# Designing a minibinder against uracil-DNA glycosylase

The binder covered a mixed surface on a Micrococcaceae uracil-DNA glycosylase: a central strand bordered by loops, helices and the chain's N-terminus, with several exposed aromatic and proline rings.

Target sequence: MHSVDECRIVSLFSNTGEASPRGYVWAGDDAAATRLLGLQYQLGLRPEWIMPWNAYPWFTPGEANGKLTPEQLHAGLKPLLTFLKTVPRVSAIVAHGTEANRLAQMLLKTDNPLIWRRGLKVYKARALHGRAFAGSKERQTEWLIEMGRAYADAMARAGLQAGRA

Starting binder, 86 residues: GLEEAFKEFERFVKRALKKSNSDIKNMIYALLKEVKVYYKVYKDFREEIKDSDDEDDLDELNFYKNFILSMIKGFVRFIISLLKDQ

This is the structural model for those sequences.
Amino acid sequence: MHSVDECRIVSLFSNTGEASPRGYVWAGDDAAATRLLGLQYQLGLRPEWIMPWNAYPWFTPGEANGKLTPEQLHAGLKPLLTFLKTVPRVSAIVAHGTEANRLAQMLLKTDNPLIWRRGLKVYKARALHGRAFAGSKERQTEWLIEMGRAYADAMARAGLQAGRA
Amino acid sequence: GLEEAFKEFERFVKRALKKSNSDIKNMIYALLKEVKVYYKVYKDFREEIKDSDDEDDLDELNFYKNFILSMIKGFVRFIISLLKDQ
Repeated sequence: MHSVDECRIVSLFSNTGEASPRGYVWAGDDAAATRLLGLQYQLGLRPEWIMPWNAYPWFTPGEANGKLTPEQLHAGLKPLLTFLKTVPRVSAIVAHGTEANRLAQMLLKTDNPLIWRRGLKVYKARALHGRAFAGSKERQTEWLIEMGRAYADAMARAGLQAGRA
Repeated sequence: GLEEAFKEFERFVKRALKKSNSDIKNMIYALLKEVKVYYKVYKDFREEIKDSDDEDDLDELNFYKNFILSMIKGFVRFIISLLKDQ
């Protein structure tokens, strides 16, 4: 139970597709999700510091990396606010992809003390679904470097330091 | 232990959802479905750890296992919070 109270960062994704057996169903593509998990491990992130969330937390049949309609994005705002109440020490969001970033920006514009009292910051990263990582090895490396920088910035915002208690 | 606690959680959620509106009810069902998948993944990591004798692999596998467990605990806490506030 106290592991939830130690959460500092939310990894925000757009939506699920069909269920994945790997536990990153929010990311969609198992290979991309495995890269993120490996990156988080290499950065020295502790499991209790991070909680994933979907911008659209309902089932989206057949679509692994779909765009969200404006109605779906709007529907996701209240659940995200409610989720943030349960992780009260979160001060950074890493938003994976355009749709997650759009919801995160909507969140920052709300007149809600739970947002501005924390000094909540949003760091954009690339989406993890398979088509978002379809590119040359050089491009994939660049995207992983950028993603690592986003998480390093989020850790710094949240006062976290790798390998230190 | 954990298997029994998870089954008790499922029963609690299903009883409480009789009174939820349709949007929140559907979100909680979707989250519960995902938590059940993650619990299976957690058990798979536990079994893989038992079969491994490479210390570098064990450190990484334990990180993955603990990440999944932390995620499960967070969603359980969130679902309970929603049900108490409804």

The binder's second helix lay against target Trp53, Pro57 and Trp58, while its third ran from target Tyr41 past Pro47 to Phe83. Each trial mutated the working design, the best binder so far. All structures and changes in binding were computed, and none was measured.

## Trial 1: Met27Ile and Phe63Met

Binder Met27 rested on target Pro57, Trp58 and Pro79, and binder Phe63 on target Gln40, Tyr41 and Pro47. With both replaced, predicted affinity was far lower. The variant could not be placed reliably, leaving no contacts to explain the loss.

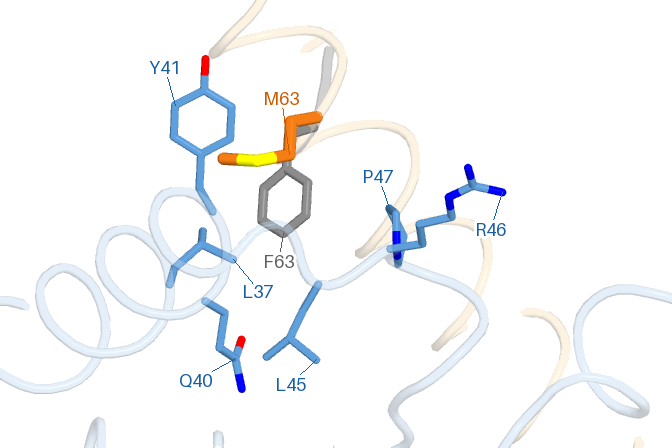
Phe63Met, laid onto the earlier pose, with the old side chain gray, the new one orange, and target residues including Tyr41 and Pro47 blue. Each close-up shows one of several predicted models, with close polar atoms joined by dashes; only those that persist from model to model count as bonds in the text.

## Trial 2: Glu34Gln and Gly74Asn

Binder Glu34 grazed target Thr16 and Val25, and binder Gly74 grazed target Val4 and Met51. The variant was a poorer predicted binder. Gln34 remained peripheral, while Asn74 met target Met51, perhaps an unfavorable setting for a polar amide. Binder Phe63 and Asn66 also lost target Pro47.

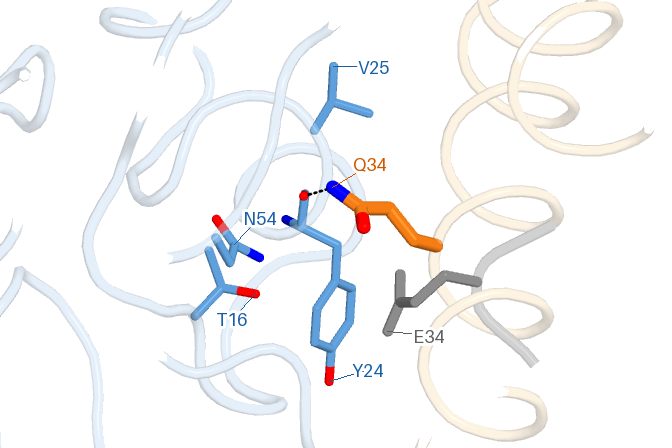
Glu34Gln with target Thr16, Tyr24, Val25 and Asn54.

## Trial 3: Asn26Lys and Phe78Leu

Binder Asn26 only brushed target Trp58, whereas binder Phe78 sat against target Trp53, Thr82 and Phe83. Predicted affinity fell. Lys26 added little, and Leu78 traded target Thr82 for Thr86. Leucine kept the aromatic neighbors but may have fitted them less well than a ring.

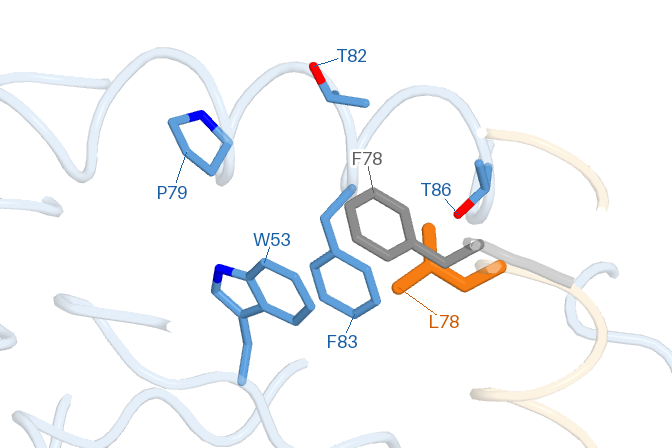
Phe78Leu with target Trp53, Thr82, Phe83 and Thr86.

## Trial 4: Glu34Leu and Lys73Thr

Both original residues made light contact, binder Glu34 with target Thr16 and Val25, and binder Lys73 with the target's N-terminus. By the model, the variant was less likely to bind. Leu34 skimmed target Asn54 and Thr73 had no lasting partner, changes too small to explain the result.

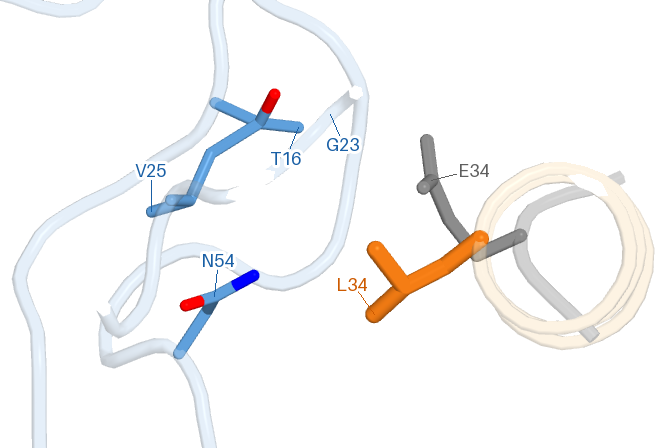
Glu34Leu with target Thr16, Val25 and Asn54.

## Trial 5: Ala30Asn and Ser70Phe

Binder Ala30 lay just within reach of target Pro57, Trp58 and Phe59, and binder Ser70 hydrogen-bonded to the backbone of target Pro47. The pair gave a better predicted binder and entered the working design.

Asn30 hydrogen-bonded to the backbone of target Pro57 and leaned on Trp58 and Phe59. Phe70 gave up serine's bond but spread across target His2, Ser3, Pro47 and Glu48. Both probably filled unused space, though their contributions could not be separated.

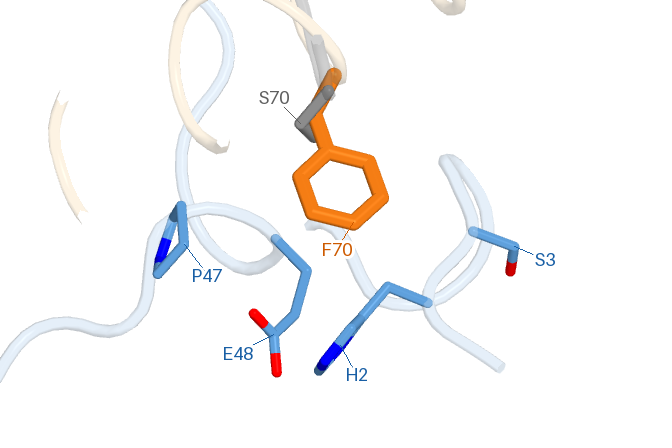
Ser70Phe with target His2, Ser3, Pro47 and Glu48.

## Trial 6: Met27Ile and Glu60Gln

Binder Met27 spanned target Pro57, Trp58 and Pro79, and binder Glu60 touched target Tyr41. Predicted affinity dropped sharply. Gln60 kept its partner, but Ile27 missed target Pro57, and binder Asn30 and Arg77 lost target Phe59 and Thr86, respectively. The branched isoleucine may have seated poorly in this particular variant.

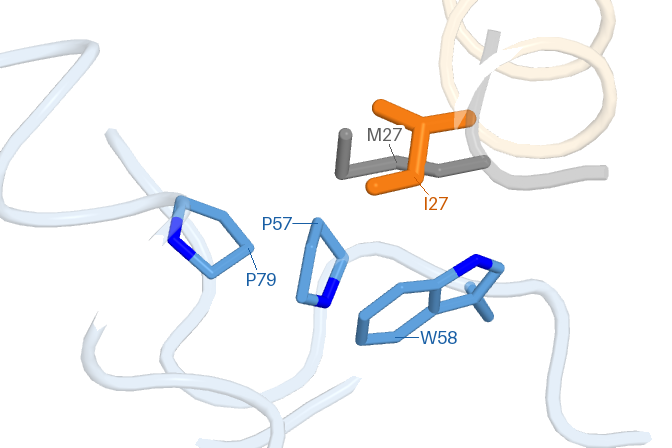
Met27Ile with target Pro57, Trp58 and Pro79.

## Trial 7: Glu60Arg, Lys73Phe and Gly74Tyr

Binder Glu60 lay against target Tyr41, while binder Lys73 and Gly74 sat loosely near target Val4. The result was a poorer predicted binder. Arg60 retained target Tyr41 and Phe73 hardly engaged. Tyr74 reached target Val4, Cys7, Met51 and Val87 and formed backbone hydrogen bonds, yet binder Asn66 and Phe67 lost target Pro47 and Pro52, respectively. The bulky ring may have disturbed its neighbors' fit.

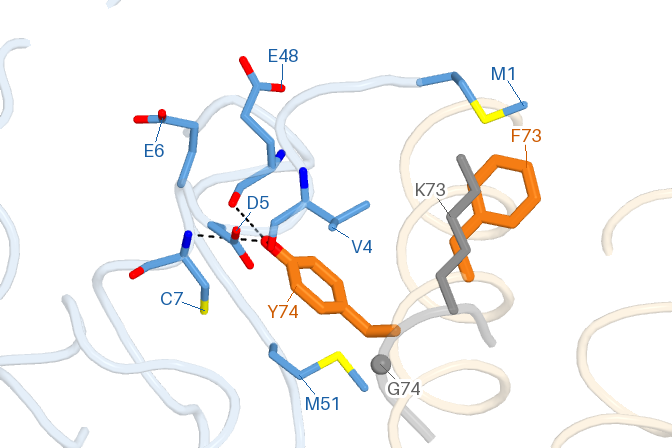
Gly74Tyr and Lys73Phe with target residues including Val4, Cys7, Glu48 and Met51.

## Trial 8: Val37Ile and Phe63Leu

Binder Val37 grazed target Pro21, and binder Phe63 nestled among target Leu37, Gln40, Tyr41, Arg46 and Pro47. The model made this variant much less likely to bind. Ile37 stayed marginal, Leu63 kept only target Tyr41 and Pro47, and binder Asp59 lost its hydrogen bond to that tyrosine. Leucine was probably too small for the site.

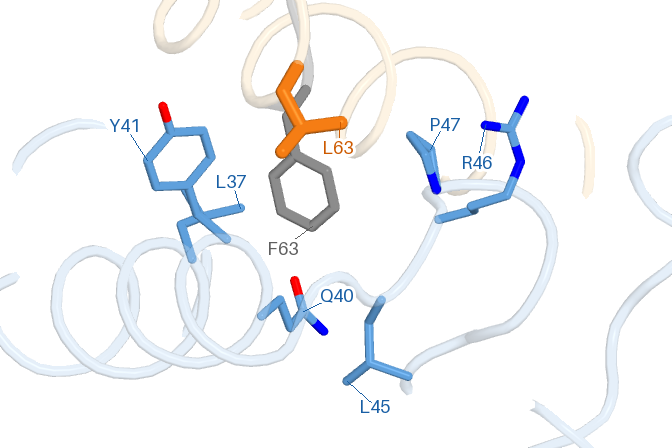
Phe63Leu with target Leu37, Gln40, Tyr41, Arg46 and Pro47.

## Trial 9: Glu34Leu and Arg77Ile

In the working design, binder Glu34 now hydrogen-bonded to target Thr16. Binder Arg77 formed a salt bridge with target Asp5 and a hydrogen bond to the backbone of Thr86. Predicted affinity was far lower after the swaps. Leu34 touched target Thr16 and Tyr24, and Ile77 only Val4. Neither hydrocarbon side chain could replace the polar bonds, a plausible cause.

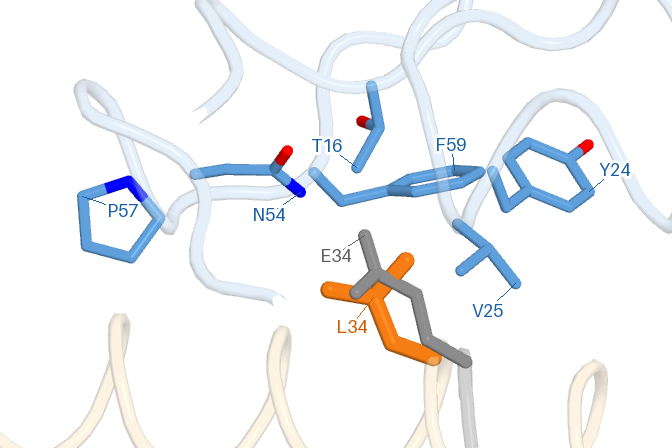
Glu34Leu with target Thr16, Tyr24, Val25 and Asn54.

## Trial 10: Met27Ser, Phe45Tyr and Phe70Asp

Binder Met27 held the target's Trp58 patch, binder Phe45 skimmed target Tyr24, and binder Phe70 covered target His2, Ser3, Pro47 and Glu48. This was a much poorer predicted binder. Ser27 and Tyr45 made no persistent contact, and Asp70 merely brushed target Pro47. Lost nonpolar packing likely hurt, possibly compounded by placing an acid near target Glu48.

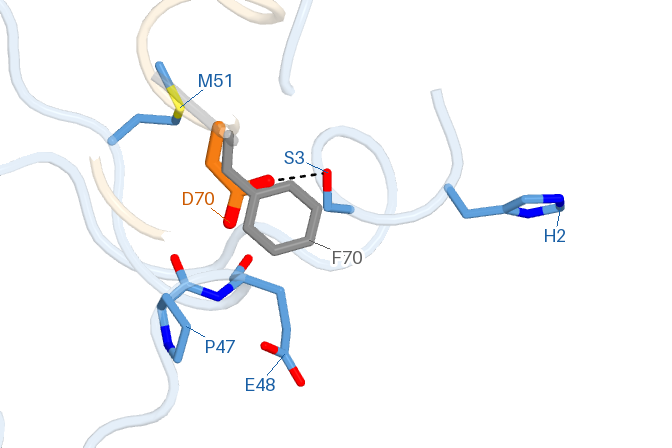
Phe70Asp with target His2, Ser3, Pro47, Glu48 and Met51.

## Trial 11: Asn30Thr, Val41Ala and Asp44Arg

Binder Asn30 bonded to the backbone of target Pro57, binder Val41 touched target Tyr24, and binder Asp44 had no regular partner. Predicted affinity declined. Thr30 bonded to the backbone of target Phe59 instead, Ala41 lost the tyrosine, and Arg44 only approached target Asp29. Thinner packing at positions 30 and 41 may account for the decline.

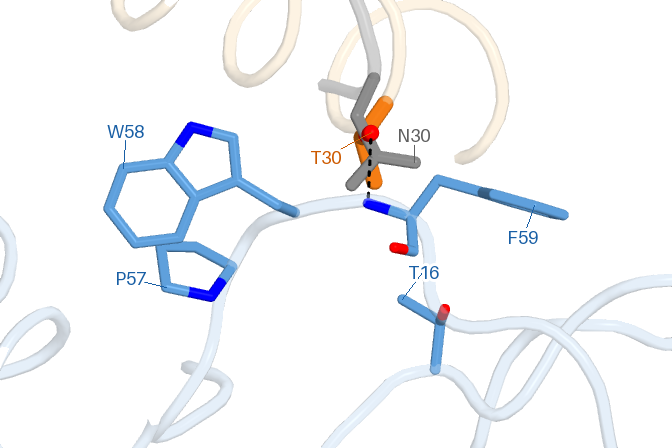
Asn30Thr with target Thr16, Pro57, Trp58 and Phe59.

## Trial 12: Met27Leu and Glu34Gly

Binder Met27 contacted target Pro57, Trp58 and Pro79, and binder Glu34 bonded to target Thr16. Binding became far less likely, by the model. Leu27 preserved methionine's partners, but Gly34 lost the hydrogen bond. That made glycine, which also tends to destabilize helices, the likelier culprit.

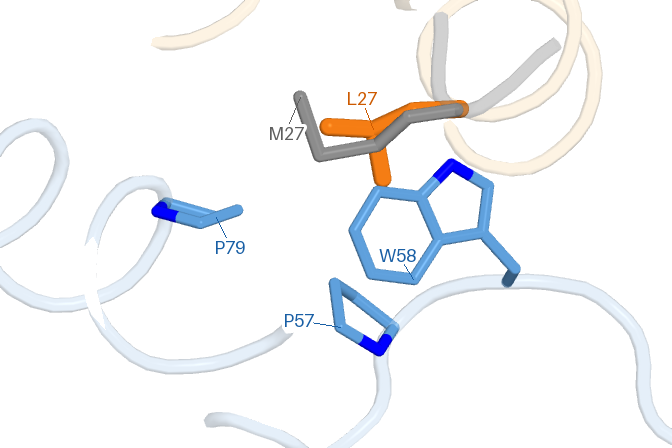
Met27Leu with target Pro57, Trp58 and Pro79.

## Trial 13: Glu34Arg and Phe78Leu

Binder Glu34 engaged target Thr16 and Val25, and binder Phe78 engaged target Trp53, Thr82 and Phe83. The variant had much lower predicted affinity. Arg34 hydrogen-bonded to target Asn54 instead of Thr16, Leu78 lost target Thr82, and binder Asn30 let go of target Pro57 and Trp58. The long arginine may have unsettled that neighboring contact.

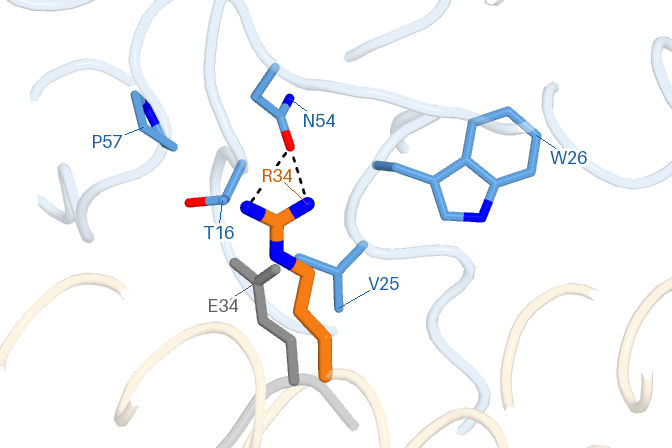
Glu34Arg with target Thr16, Val25, Asn54 and Pro57.

## Trial 14: Glu60Arg and Gly74Ile

Binder Glu60 touched target Tyr41, and binder Gly74 made only glancing contact with target Val4, Met51 and Phe83. Predicted affinity rose, and both mutations were carried forward.

Arg60 kept the same partner, while Ile74 settled among target Val4, Met51, Phe83 and Val87. A compact hydrophobic side chain probably suited this greasy hollow better than polar asparagine or bulky tyrosine had, although no variant isolated it. Binder Asn26 and Lys33 also gained contact with target Phe59.

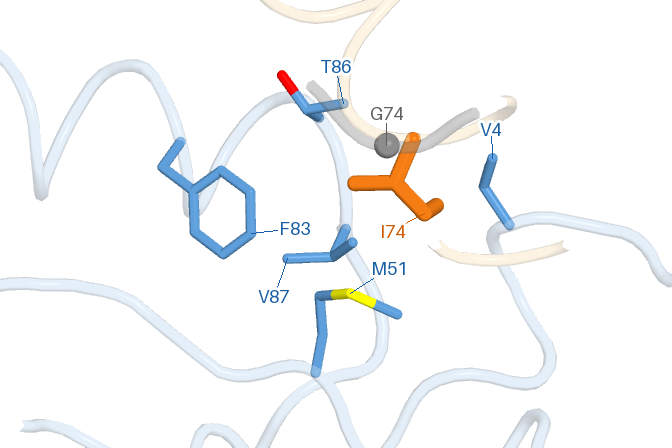
Gly74Ile with target Val4, Met51, Phe83 and Val87.

## Trial 15: Val37Trp and Phe78Ser

Binder Val37 now hovered by target Asp29, Asp30 and Ala33, while binder Phe78 still met target Trp53, Thr82 and Phe83. A far poorer predicted binder resulted, with no trustworthy bound structure. Serine may have left the aromatic patch uncovered, or tryptophan may have crowded the interface.

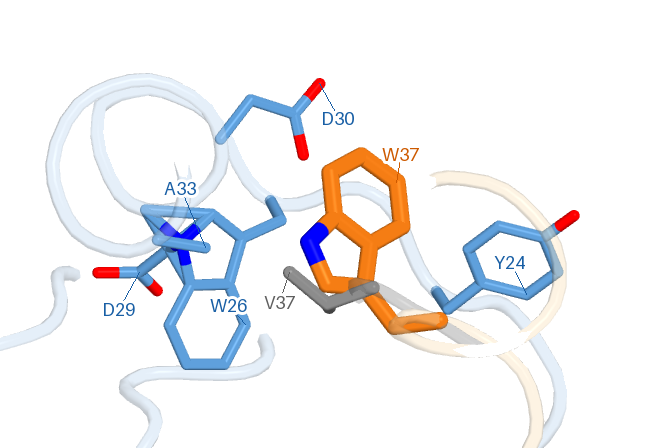
Val37Trp, laid onto the earlier pose, with target Tyr24, Trp26, Asp29, Asp30 and Ala33.

## Trial 16: Asp23Thr and Met27Gln

Binder Asp23 made a backbone hydrogen bond with target Trp58, which binder Met27 also lay against. Predicted affinity fell steeply. Thr23 disengaged, Gln27 scarcely reached the tryptophan, and the binder shifted on the target. Glutamine resembles methionine in length, but its polar tip probably suited these nonpolar rings poorly.

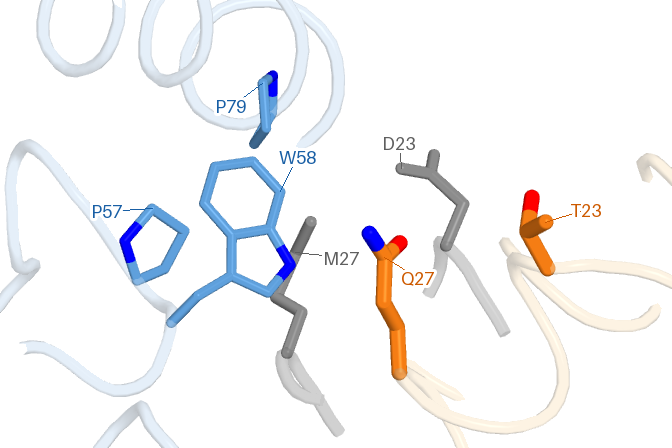
Met27Gln and Asp23Thr with target Pro57, Trp58 and Pro79.

## Trial 17: Asn26Gly, Lys33Ser and Asn66Glu

Binder Asn26 touched target Trp58 and bonded to the backbone of Phe59, binder Lys33 leaned on target Phe59, and binder Asn66 on target Pro47. By the model, the variant was more likely to bind, and it became the working design.

Ser33 retained target Phe59, and Glu66 added a hydrogen bond to target His2, which may have helped. However, Gly26 shed contacts and Glu66 lay near the like-charged target Glu48, so the contacts only partly explained the gain.

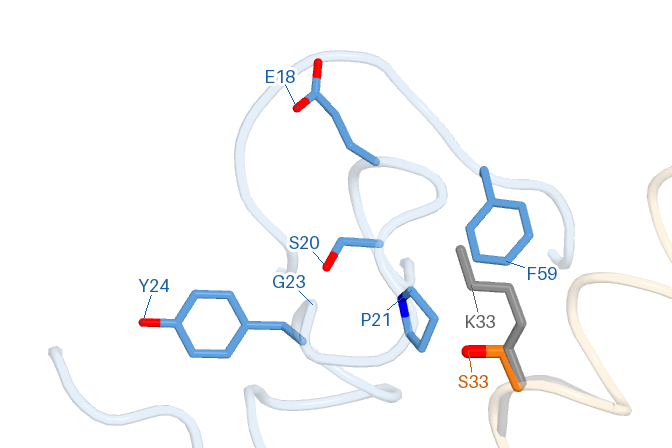
Lys33Ser with target residues including Pro21, Tyr24 and Phe59.

## Trial 18: Met27Ile and Phe63Tyr

Binder Met27 sat on target Pro57, Trp58 and Pro79, and binder Phe63 among target Gln40, Tyr41, Arg46 and Pro47. Predicted affinity was essentially unchanged, and the working design stayed as it was.

This time Ile27 kept all of methionine's partners. Tyr63 preserved the ring contacts and hydrogen-bonded to target Gln40 and the backbone of Leu45. Both mutations may have been neutral here, or their effects may have cancelled.

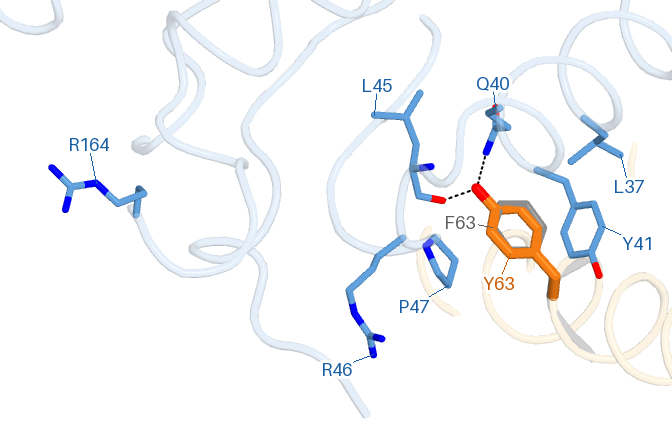
Phe63Tyr with target Gln40, Tyr41, Leu45, Arg46 and Pro47.

## What the target wants from a binder

The best design came from trial 17 and was a far better predicted binder than the start, with a confidently modelled interface. It carried Asn26Gly, Ala30Asn, Lys33Ser, Glu60Arg, Asn66Glu, Ser70Phe and Gly74Ile.

Final binder: GLEEAFKEFERFVKRALKKSNSDIKGMIYNLLSEVKVYYKVYKDFREEIKDSDDEDDLDRLNFYKEFILFMIKIFVRFIISLLKDQ

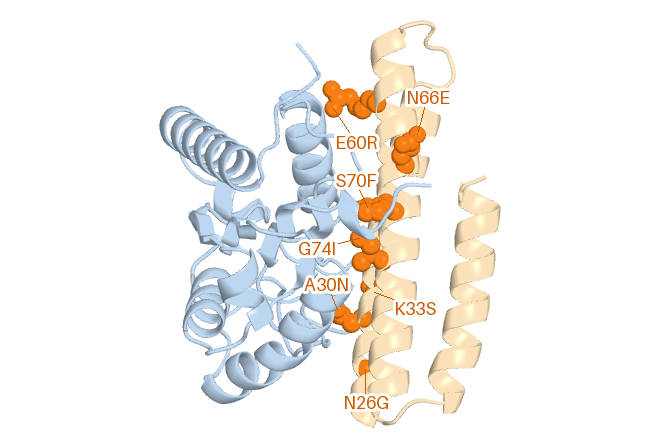
The final complex, target pale blue and binder pale orange, with side chains that differ from the start as orange spheres.

Because mutations came in groups, preferences at single positions remained inferences. Along the binder's third helix, the predictions favored an aromatic ring at 63 between target Tyr41 and Pro47, phenylalanine at 70 against the target's N-terminus, isoleucine at 74 beside target Met51, and phenylalanine at 78 against target Trp53 and Phe83. Binder Phe67, Met71 and Phe75 completed this hydrophobic face but were never varied.

Along the second helix, the predictions favored a nonpolar residue at 27, most dependably methionine, against target Trp58. They also favored the hydrogen-bonding binder residues Asn30 and Glu34 near target Thr16, and every variant that replaced Glu34 fared worse.

The changes to avoid, by the model, were small or polar side chains at binder positions 27 and 78, an acid at 70, polar or oversized residues at 74, and loss of the rings at 63 and 78. Extra hydrogen bonds alone did not ensure higher predicted affinity, and the closeness of the hydrophobic fit appeared to matter more.